Improving an antibody Fv against UPF0311 protein ATE68_15480

The target is UPF0311 protein ATE68_15480 from Pseudomonadota.

Target sequence: MHLEPLLRMRVDLGNRYPIGPIPKGRRNVWQLGGGTVEGPRIKGTVAPVGGEFELIDQEGVFHIDVRLVIVTHDMANIFVQYFGVANTTPQAAAKYKAGETVDFGETYFATQPRFETSHARYSWLNHVMAVAEGRGDGRAVEYLMYQCVPDQSIGLARADSVFRFDG

Starting Fv, numbered sequentially along each chain (H: heavy, L: light; target residues take no prefix): VH: EVQLVQSGAEVKKPGASVKVSCKASGFLFYDVEEHWVRQRPGQGLEWIGWIDVDEYDTMFDPKFQGKARITVDASISTAYLELSRLRSDDTAVYYCSRPLMRYWGQGTLVTVSS VL: AVVMTQTPLSLPVTLGQPASISCKSSQSARELYDLIYLNWFQQRPGQSPKRLIYLASLLSSGVPDRFSGSGSGTDFTLKISRVEAEDLGVYYCWQENGDLATFGQGTKLEIK

The two are predicted to dock like this:
């Protein structure tokens, strides 16, 4: 299996509604303020609806839970839901607090997006498994999303070439 | 994009009070601290204090304790600095800033003269 | 009360040459997880201050890499590797210590 570029997406956060400390950690609910989508087969915007239902657990790990709508340039609606994990370090947290960007790869920041649409031009998205990496400054998040594509090779030889554990 | 827009210039007499507003747009993930800073004519920057915009806790430099008050109206994303018992040496430009002084308001001139 | 002392208070420079500004604190800067909450600011005439350096040594977004910060404990330094005309103005250090913060007096960078 290999990854192929699917799209890049910028999500602007809107108002924050702090729920505060709960038994699971700290909850914030974010309104989404819009955004942009660019890719080889998908171009459009993020509608200013949906939300991020962020949980920061007791160990300080971010659990990402987002629902949003992409509106394509040709007026199709694509529902997107993603869950993710973002580990932060004290250094990254201080950069966020300072209003600075934590870039791709500075911390673990990965999501698992899923897509739903009834529009015939985009219905192939219903059958895509995807992963994404993120960067942001606490105000907007940029994602690079990749679709999972099966390789043509078959059988146990691929497992041996990638997952060799004798050593 | 983060913007801090302050209210316009004020002219006050000694003994009066003034309330300067700072409207924030473009919320930041960890952006809970708002700071206030003054600069008297020809002088350097003086830190006044800060507020946690979620919990409304405040802290002030001892020089401003009892003179300055910081409040927040979250419904319009606006913080306020209130100064009481104004004297002529309170004439200054007053700035709001967030977070860790990354972004600054344009400043508000407060002139105190008889 | 924390006192921040900058030296020099006035620094005449020649364009294209290096400049260095010192900031000494009466108390150590706040350290949490080896983080030092000390910032450097530039204020050009008639403008709001601009943050150059945060966490003692990190360059703020959009700031040219000819600026650098260093130091620990009570002693901190801002350096400009090659002074340009746009760098003229007043420079301030700022330290957070507990829940209080303090600016240094400022250092005026001006043409020799």
């Amino acid at each position: 299996m290999h990854l192929e570029p699917l799209l890049r997406m910028r999500v602007d956060l809107g108002n924050r509604y702090p729920i505060g400390p709960i038994p699971k950690g700290r909850r914030n609910v974010w309104q989404l303020g819009g955004g942009t989508v660019e890719g080889p087969r998908i171009k459009g915007t993020v509608a200013p609806v949906g939300g991020e239902f962020e949980l920061i657990d007791q160990e300080g790990v971010f659990h990402i839970d987002v629902r949003l709508v992409i509106v394509t340039h040709d007026m199709a609606n694509i529902f997107v839901q993603y869950f993710g994990v973002a580990n932060t370090t004290p250094q990254a947290a201080a950069k966020y607090k300072a209003g600075e960007t934590v870039d791709f790869g500075e911390t673990y920041f990965a999501t698992q997006p899923r897509f739903e649409t009834s529009h015939a031009r985009y219905s192939w998205l219903n059958h895509v498994m995807a992963v994404a990496e993120g960067r942001g400054d606490g105000r907007a998040v940029e994602y690079l999303m990749y679709q999972c594509v099966p390789d043509q090779s078959i059988g146990l030889a691929r497992a041996d070439s990638v997952f060799r554990f004798d050593g | 994009e983060v913007q801090l827009v302050q209210s316009g210039a004020e002219v006050k007499k000694p003994g009066a009070s003034v309330k300067v507003s700072c409207k924030a747009s473009g919320f930041l993930f960890y952006d809970v601290e708002e700071h206030w800073v003054r600069q008297r004519p020809g002088q350097g920057l003086e830190w006044i204090g800060w507020i946690d915009v979620d919990e409304y806790d405040t802290m002030f430099d001892p020089k401003f304790q009892g003179k300055a008050r910081i409040t927040v109206d979250a419904s319009i994303s606006t913080a306020y600095l209130e100064l009481s018992r104004l004297r002529s040496d309170d004439t200054a430009v007053y700035y709001c800033s967030r977070p860790l002084m990354r972004y600054w308001g344009q400043g508000t001139l407060v002139t105190v003269s008889s | 009360a924390v006192v921040m002392t900058q030296t020099p208070l006035s620094l005449p420079v020649t364009l294209g040459q290096p400049a260095s500004i010192s900031c000494k604190s009466s108390q150590s800067a706040r350290e949490l997880y080896d983080l030092i909450y000390l910032n450097w600011f530039q204020q050009r005439p008639g403008q709001s201050p601009k943050r150059l350096i945060y966490l003692a040594s990190l360059l703020s977004s959009g700031v040219p890499d000819r600026f650098s910060g260093s130091g620990s404990g009570t002693d901190f330094t801002l350096k400009i590797s090659r002074v340009e005309a746009e760098d003229l103005g007043v420079y301030y250090c700022w330290q957070e210590n507990g829940d209080l913060a303090t600016f240094g007096q400022g250092t005026k960078l001006e043409i020799k």

All structures and outcomes here are computed, and none has been tested by experiment.

The first mutant changes F to N at position H:29 and Y to D at position L:33. Its predicted affinity is higher than that of the starting design. In CDR-H1, H:F29 lay against E54, F62 and G138, whereas the small, polar H:N29 sits by N15 and R16 and hydrogen-bonds to the R16 backbone. L:D33 touches P90, as the tyrosine did. A reseated heavy loop may explain the gain, but neither change is isolated. Both are carried forward.

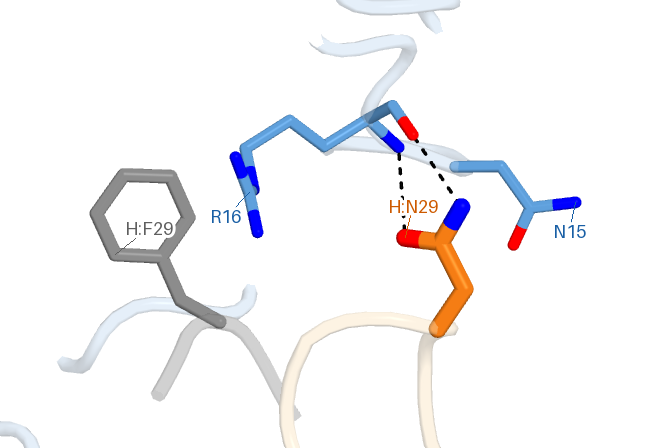
F to N at H:29 near N15 and R16, with the old binder laid onto the new pose, the old side chain gray, the new one orange and target residues blue. These views use one predicted model apiece and draw its polar contacts as dashes; the text goes by what most predictions agree on, which may be fewer bonds.

When S to Y at position L:61 is introduced, the modelled complex is about as tight as that of the best design so far. This CDR-L2 residue loses its side-chain hydrogen bond to E100 but keeps the backbone one, suggesting that the serine hydroxyl is dispensable. Serine stays.

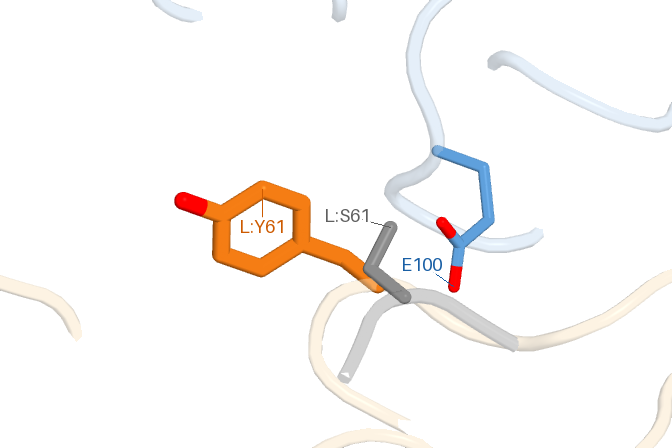
S to Y at L:61, beside E100.

For L to R at position L:35, the predicted effect on binding is unfavorable. Like leucine, arginine lies against P90 and Q91, and it adds contact with A94 and a hydrogen bond to the P90 backbone. Elsewhere, however, H:N29 and H:Y30 lose interactions around N15 and R16. The local gain may come at the price of a shifted pose, and leucine is kept.

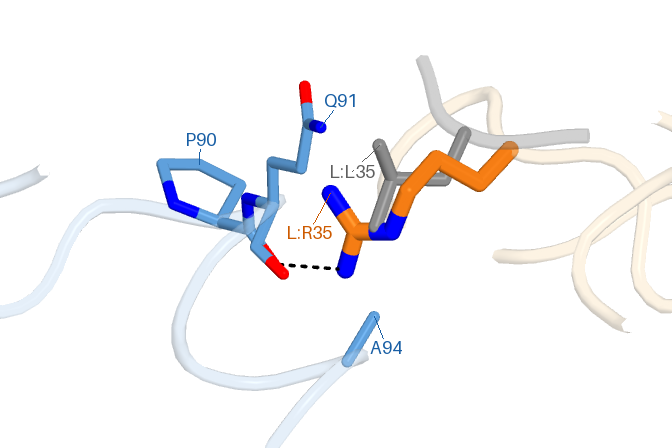
L to R at L:35, with P90, Q91 and A94.

With D to E at position H:31 and Y to G at position L:54, predicted affinity is far lower than for the best design so far. H:D31 only grazed R139, but the framework residue L:Y54 covered K95, A98 and E100. The mutant has no reliable pose to inspect. Removing the ring is the likelier cause, though the pair cannot be separated here. Both are dropped.

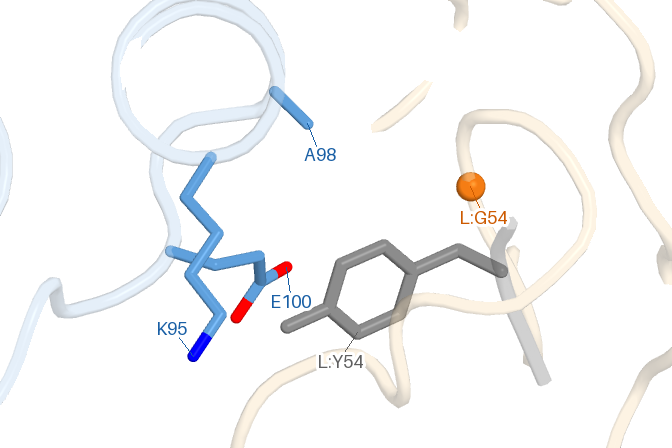
Y to G at L:54, with K95, A98 and E100.

The next mutant combines D to E at position H:31, D to Y at L:33, L to I at L:35 and Y to F at L:37. The modelled complex is much weaker. H:E31 gains a salt bridge to R139, and the CDR-L1 residues keep their partners among P90, Q91 and A94, so the contacts do not explain the loss. None of these changes is kept.

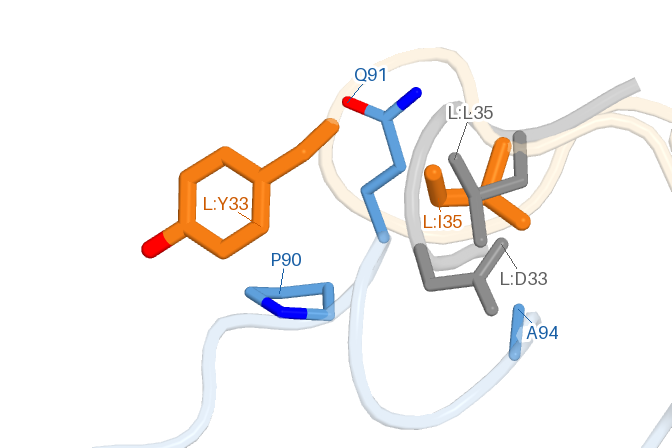
L to I at L:35 and D to Y at L:33, near P90, Q91 and A94.

The computed effect of N to D at position H:29 is roughly neutral. Aspartate trades the asparagine's packing and its hydrogen bond to the R16 backbone for a salt bridge with R16. Either way of engaging this arginine seems to serve, and asparagine remains.

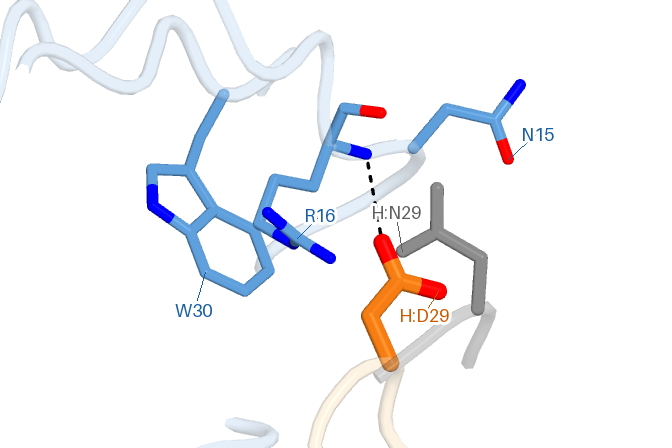
N to D at H:29, with N15, R16 and W30.

Changing Y to N at position L:54 gives a far lower predicted affinity. No trustworthy pose emerges, and this time the tyrosine is the only residue replaced. A short amide probably cannot supply the broad surface that the ring lays over K95, A98 and E100. The change is rejected.

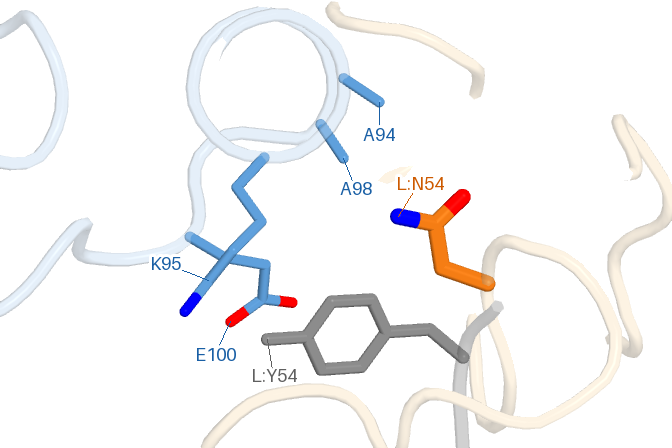
Y to N at L:54, with A94, K95, A98 and E100.

When Y to S at position L:54 is introduced, the predicted complex is weaker. Serine only brushes A98. L:Y37 and L:L58 pick up contacts with K97 and E100, while L:L35 slips from P90 and Q91 to A94. The light chain appears to resettle without making up for the ring, so tyrosine stays.

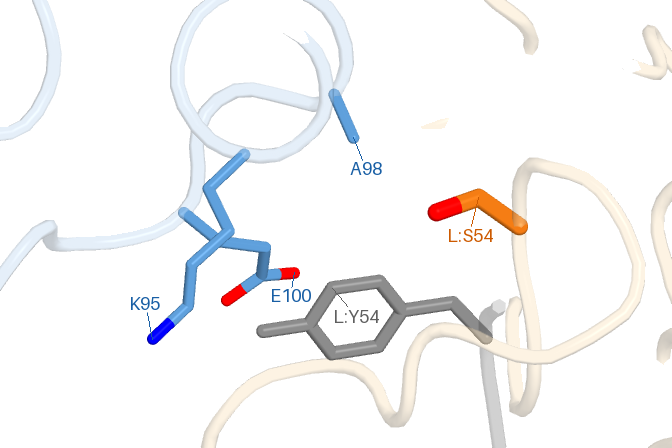
Y to S at L:54, with K95, A98 and E100.

Another mutant changes P to R at position H:99, L to Y at H:100, L to P at L:35 and S to H at L:60. The prediction is strongly unfavorable, with no dependable pose. The leucines had rested on K97 and A98 (H:L100) and on P90 and Q91 (L:L35), while the other two residues made only glancing contact. Arginine may be repelled near K97 and R139, and proline may distort CDR-L1, but no single cause can be assigned. All four are discarded.

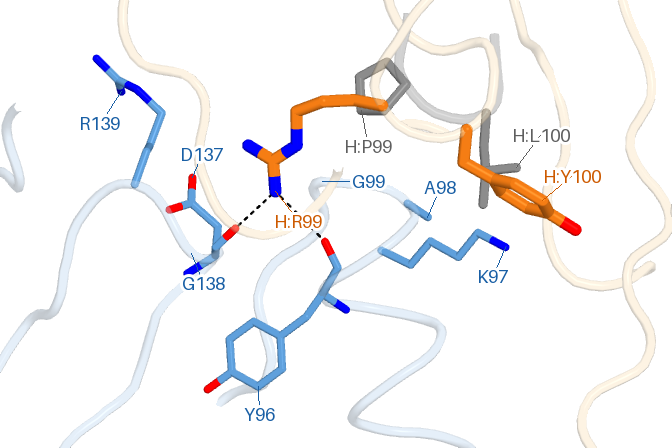
P to R at H:99 and L to Y at H:100, near Y96 to G99 and D137 to R139.

With V to S at position H:32, D to E at H:54, P to D at H:99 and S to T at L:60, predicted affinity is higher than for the best design so far. In CDR-H2, the longer H:E54 forms a salt bridge with R16, which the aspartate was not steadily reaching. In CDR-H3, H:D99 replaces the proline's faint contacts with packing on G99 and a salt bridge to R139. H:32 still has no steady partner, L:60 still grazes E100, and H:N29 lets go of N15 and R16. Pairing acids with the target's arginines is a plausible explanation, although no change is tested alone. All four are carried forward.

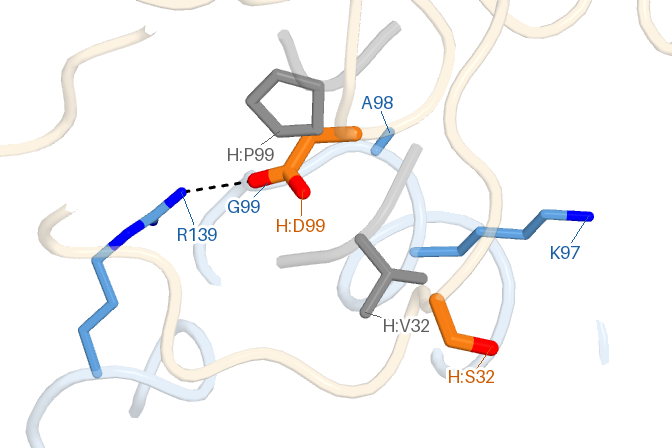
P to D at H:99 and V to S at H:32, with K97, A98, G99 and R139.

When D to W at position H:99 and Y to Q at position L:54 are introduced, the modelled complex is much weaker. Tryptophan spreads over K97, A98 and G99 but gives up the R139 salt bridge, and glutamine only skims the surface that the tyrosine covered. The earlier L:54 mutants suggest that losing the ring could account for much of this, leaving the tryptophan's role uncertain. Neither is retained.

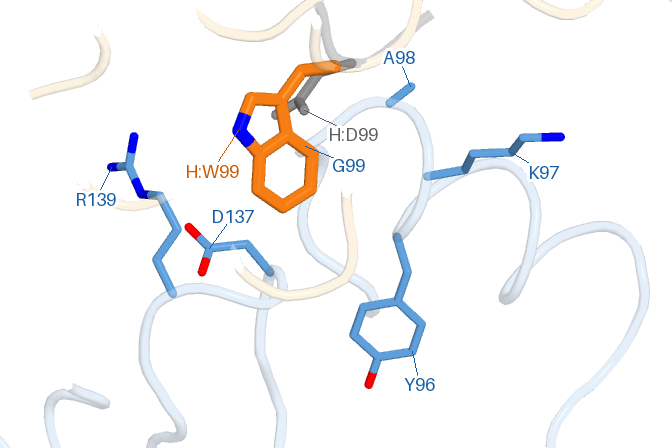
D to W at H:99, with Y96 to G99, D137 and R139.

For D to G at position L:33, the computed effect is unfavorable. The aspartate had only slight contact with P90, and glycine has no steady contact. L:L32 now meets P90, but L:Y37 loses A94 and H:L100 loses K97. Glycine's flexibility may unsettle CDR-L1, so aspartate is kept.

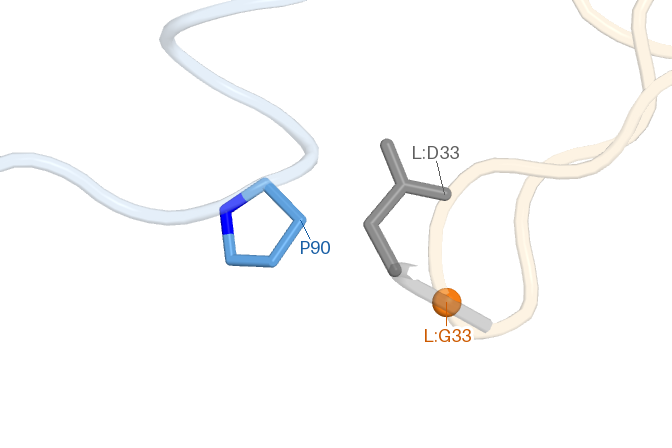
D to G at L:33, beside P90.

Changing G to Q at position H:26 and T to N at position L:60 lowers the predicted affinity. Both residues previously made marginal contact. Now H:Q26 hydrogen-bonds to R139 and the L13 backbone, and L:N60 to E100. However, H:R98 ends up close to the like-charged R139, and L:Y37 loses A94, which may outweigh the new bonds. Both changes are set aside.

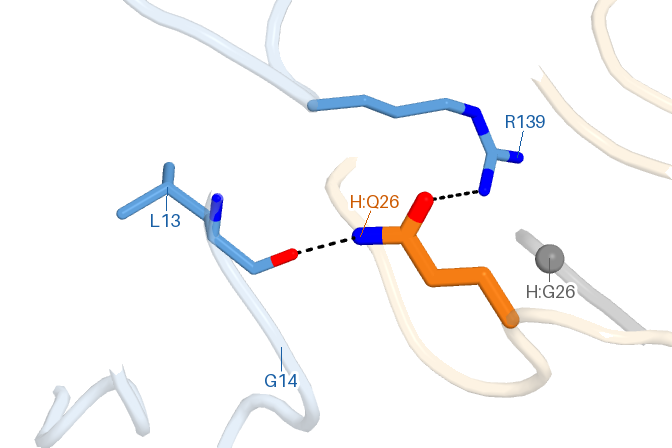
G to Q at H:26, with L13, G14 and R139.

When R to K at position H:102 is introduced, the predicted complex is tighter. Lysine keeps the arginine's salt bridge with E100 and hydrogen bond to the G99 backbone, and also packs against both residues. Its slimmer end probably fits this target loop more closely. The change is kept.

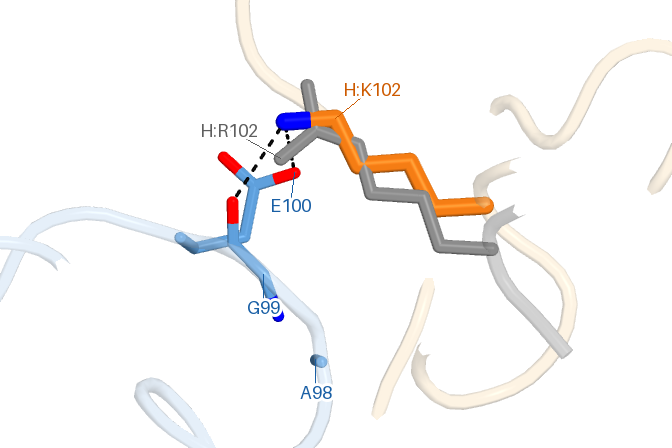
R to K at H:102, with A98, G99 and E100.

This mutant is the best design overall, and its predicted binding is far better than that of the start. It carries H:N29, H:S32, H:E54, H:D99, H:K102, L:D33 and L:T60.

Final sequence: VH: EVQLVQSGAEVKKPGASVKVSCKASGFLNYDSEEHWVRQRPGQGLEWIGWIDVEEYDTMFDPKFQGKARITVDASISTAYLELSRLRSDDTAVYYCSRDLMKYWGQGTLVTVSS VL: AVVMTQTPLSLPVTLGQPASISCKSSQSARELDDLIYLNWFQQRPGQSPKRLIYLASLLTSGVPDRFSGSGSGTDFTLKISRVEAEDLGVYYCWQENGDLATFGQGTKLEIK

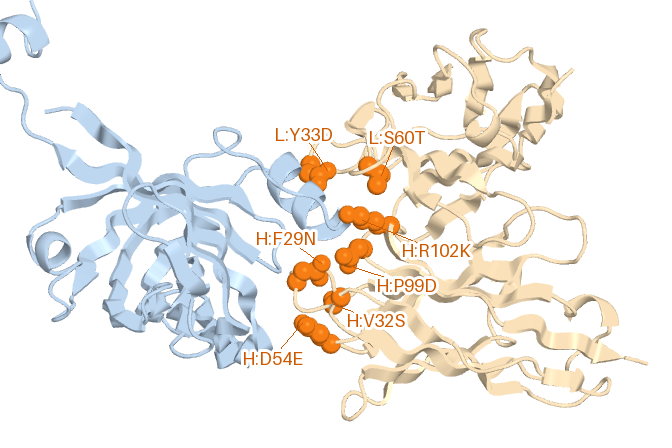
The whole final complex, with the target pale blue, the binder pale orange and side chains that differ from the start as orange spheres.

The predictions favor a binder that covers the target's P90 to A98 helix and the loop after it. The clearest requirement is the ring of L:Y54 over K95, A98 and E100, for which no smaller residue tried is an adequate substitute. Leucines at L:35, L:55, L:58 and H:100, together with L:Y37, supply further packing along the helix, while H:Y30 rests on W30, F62 and G138.

Around this core, the models favor complementary charges: H:K102 and L:R51 at E100, H:E33 at K97, and H:E54 at R16. Aspartate at H:99 belongs to the favored set too, though its bridge to R139 is not seen in the final model. H:29 accepts asparagine or aspartate, and L:61 serine or tyrosine. The predictions argue against shrinking L:54, placing glycine at L:33 or arginine at L:35, and adding polar contacts at the cost of existing packing.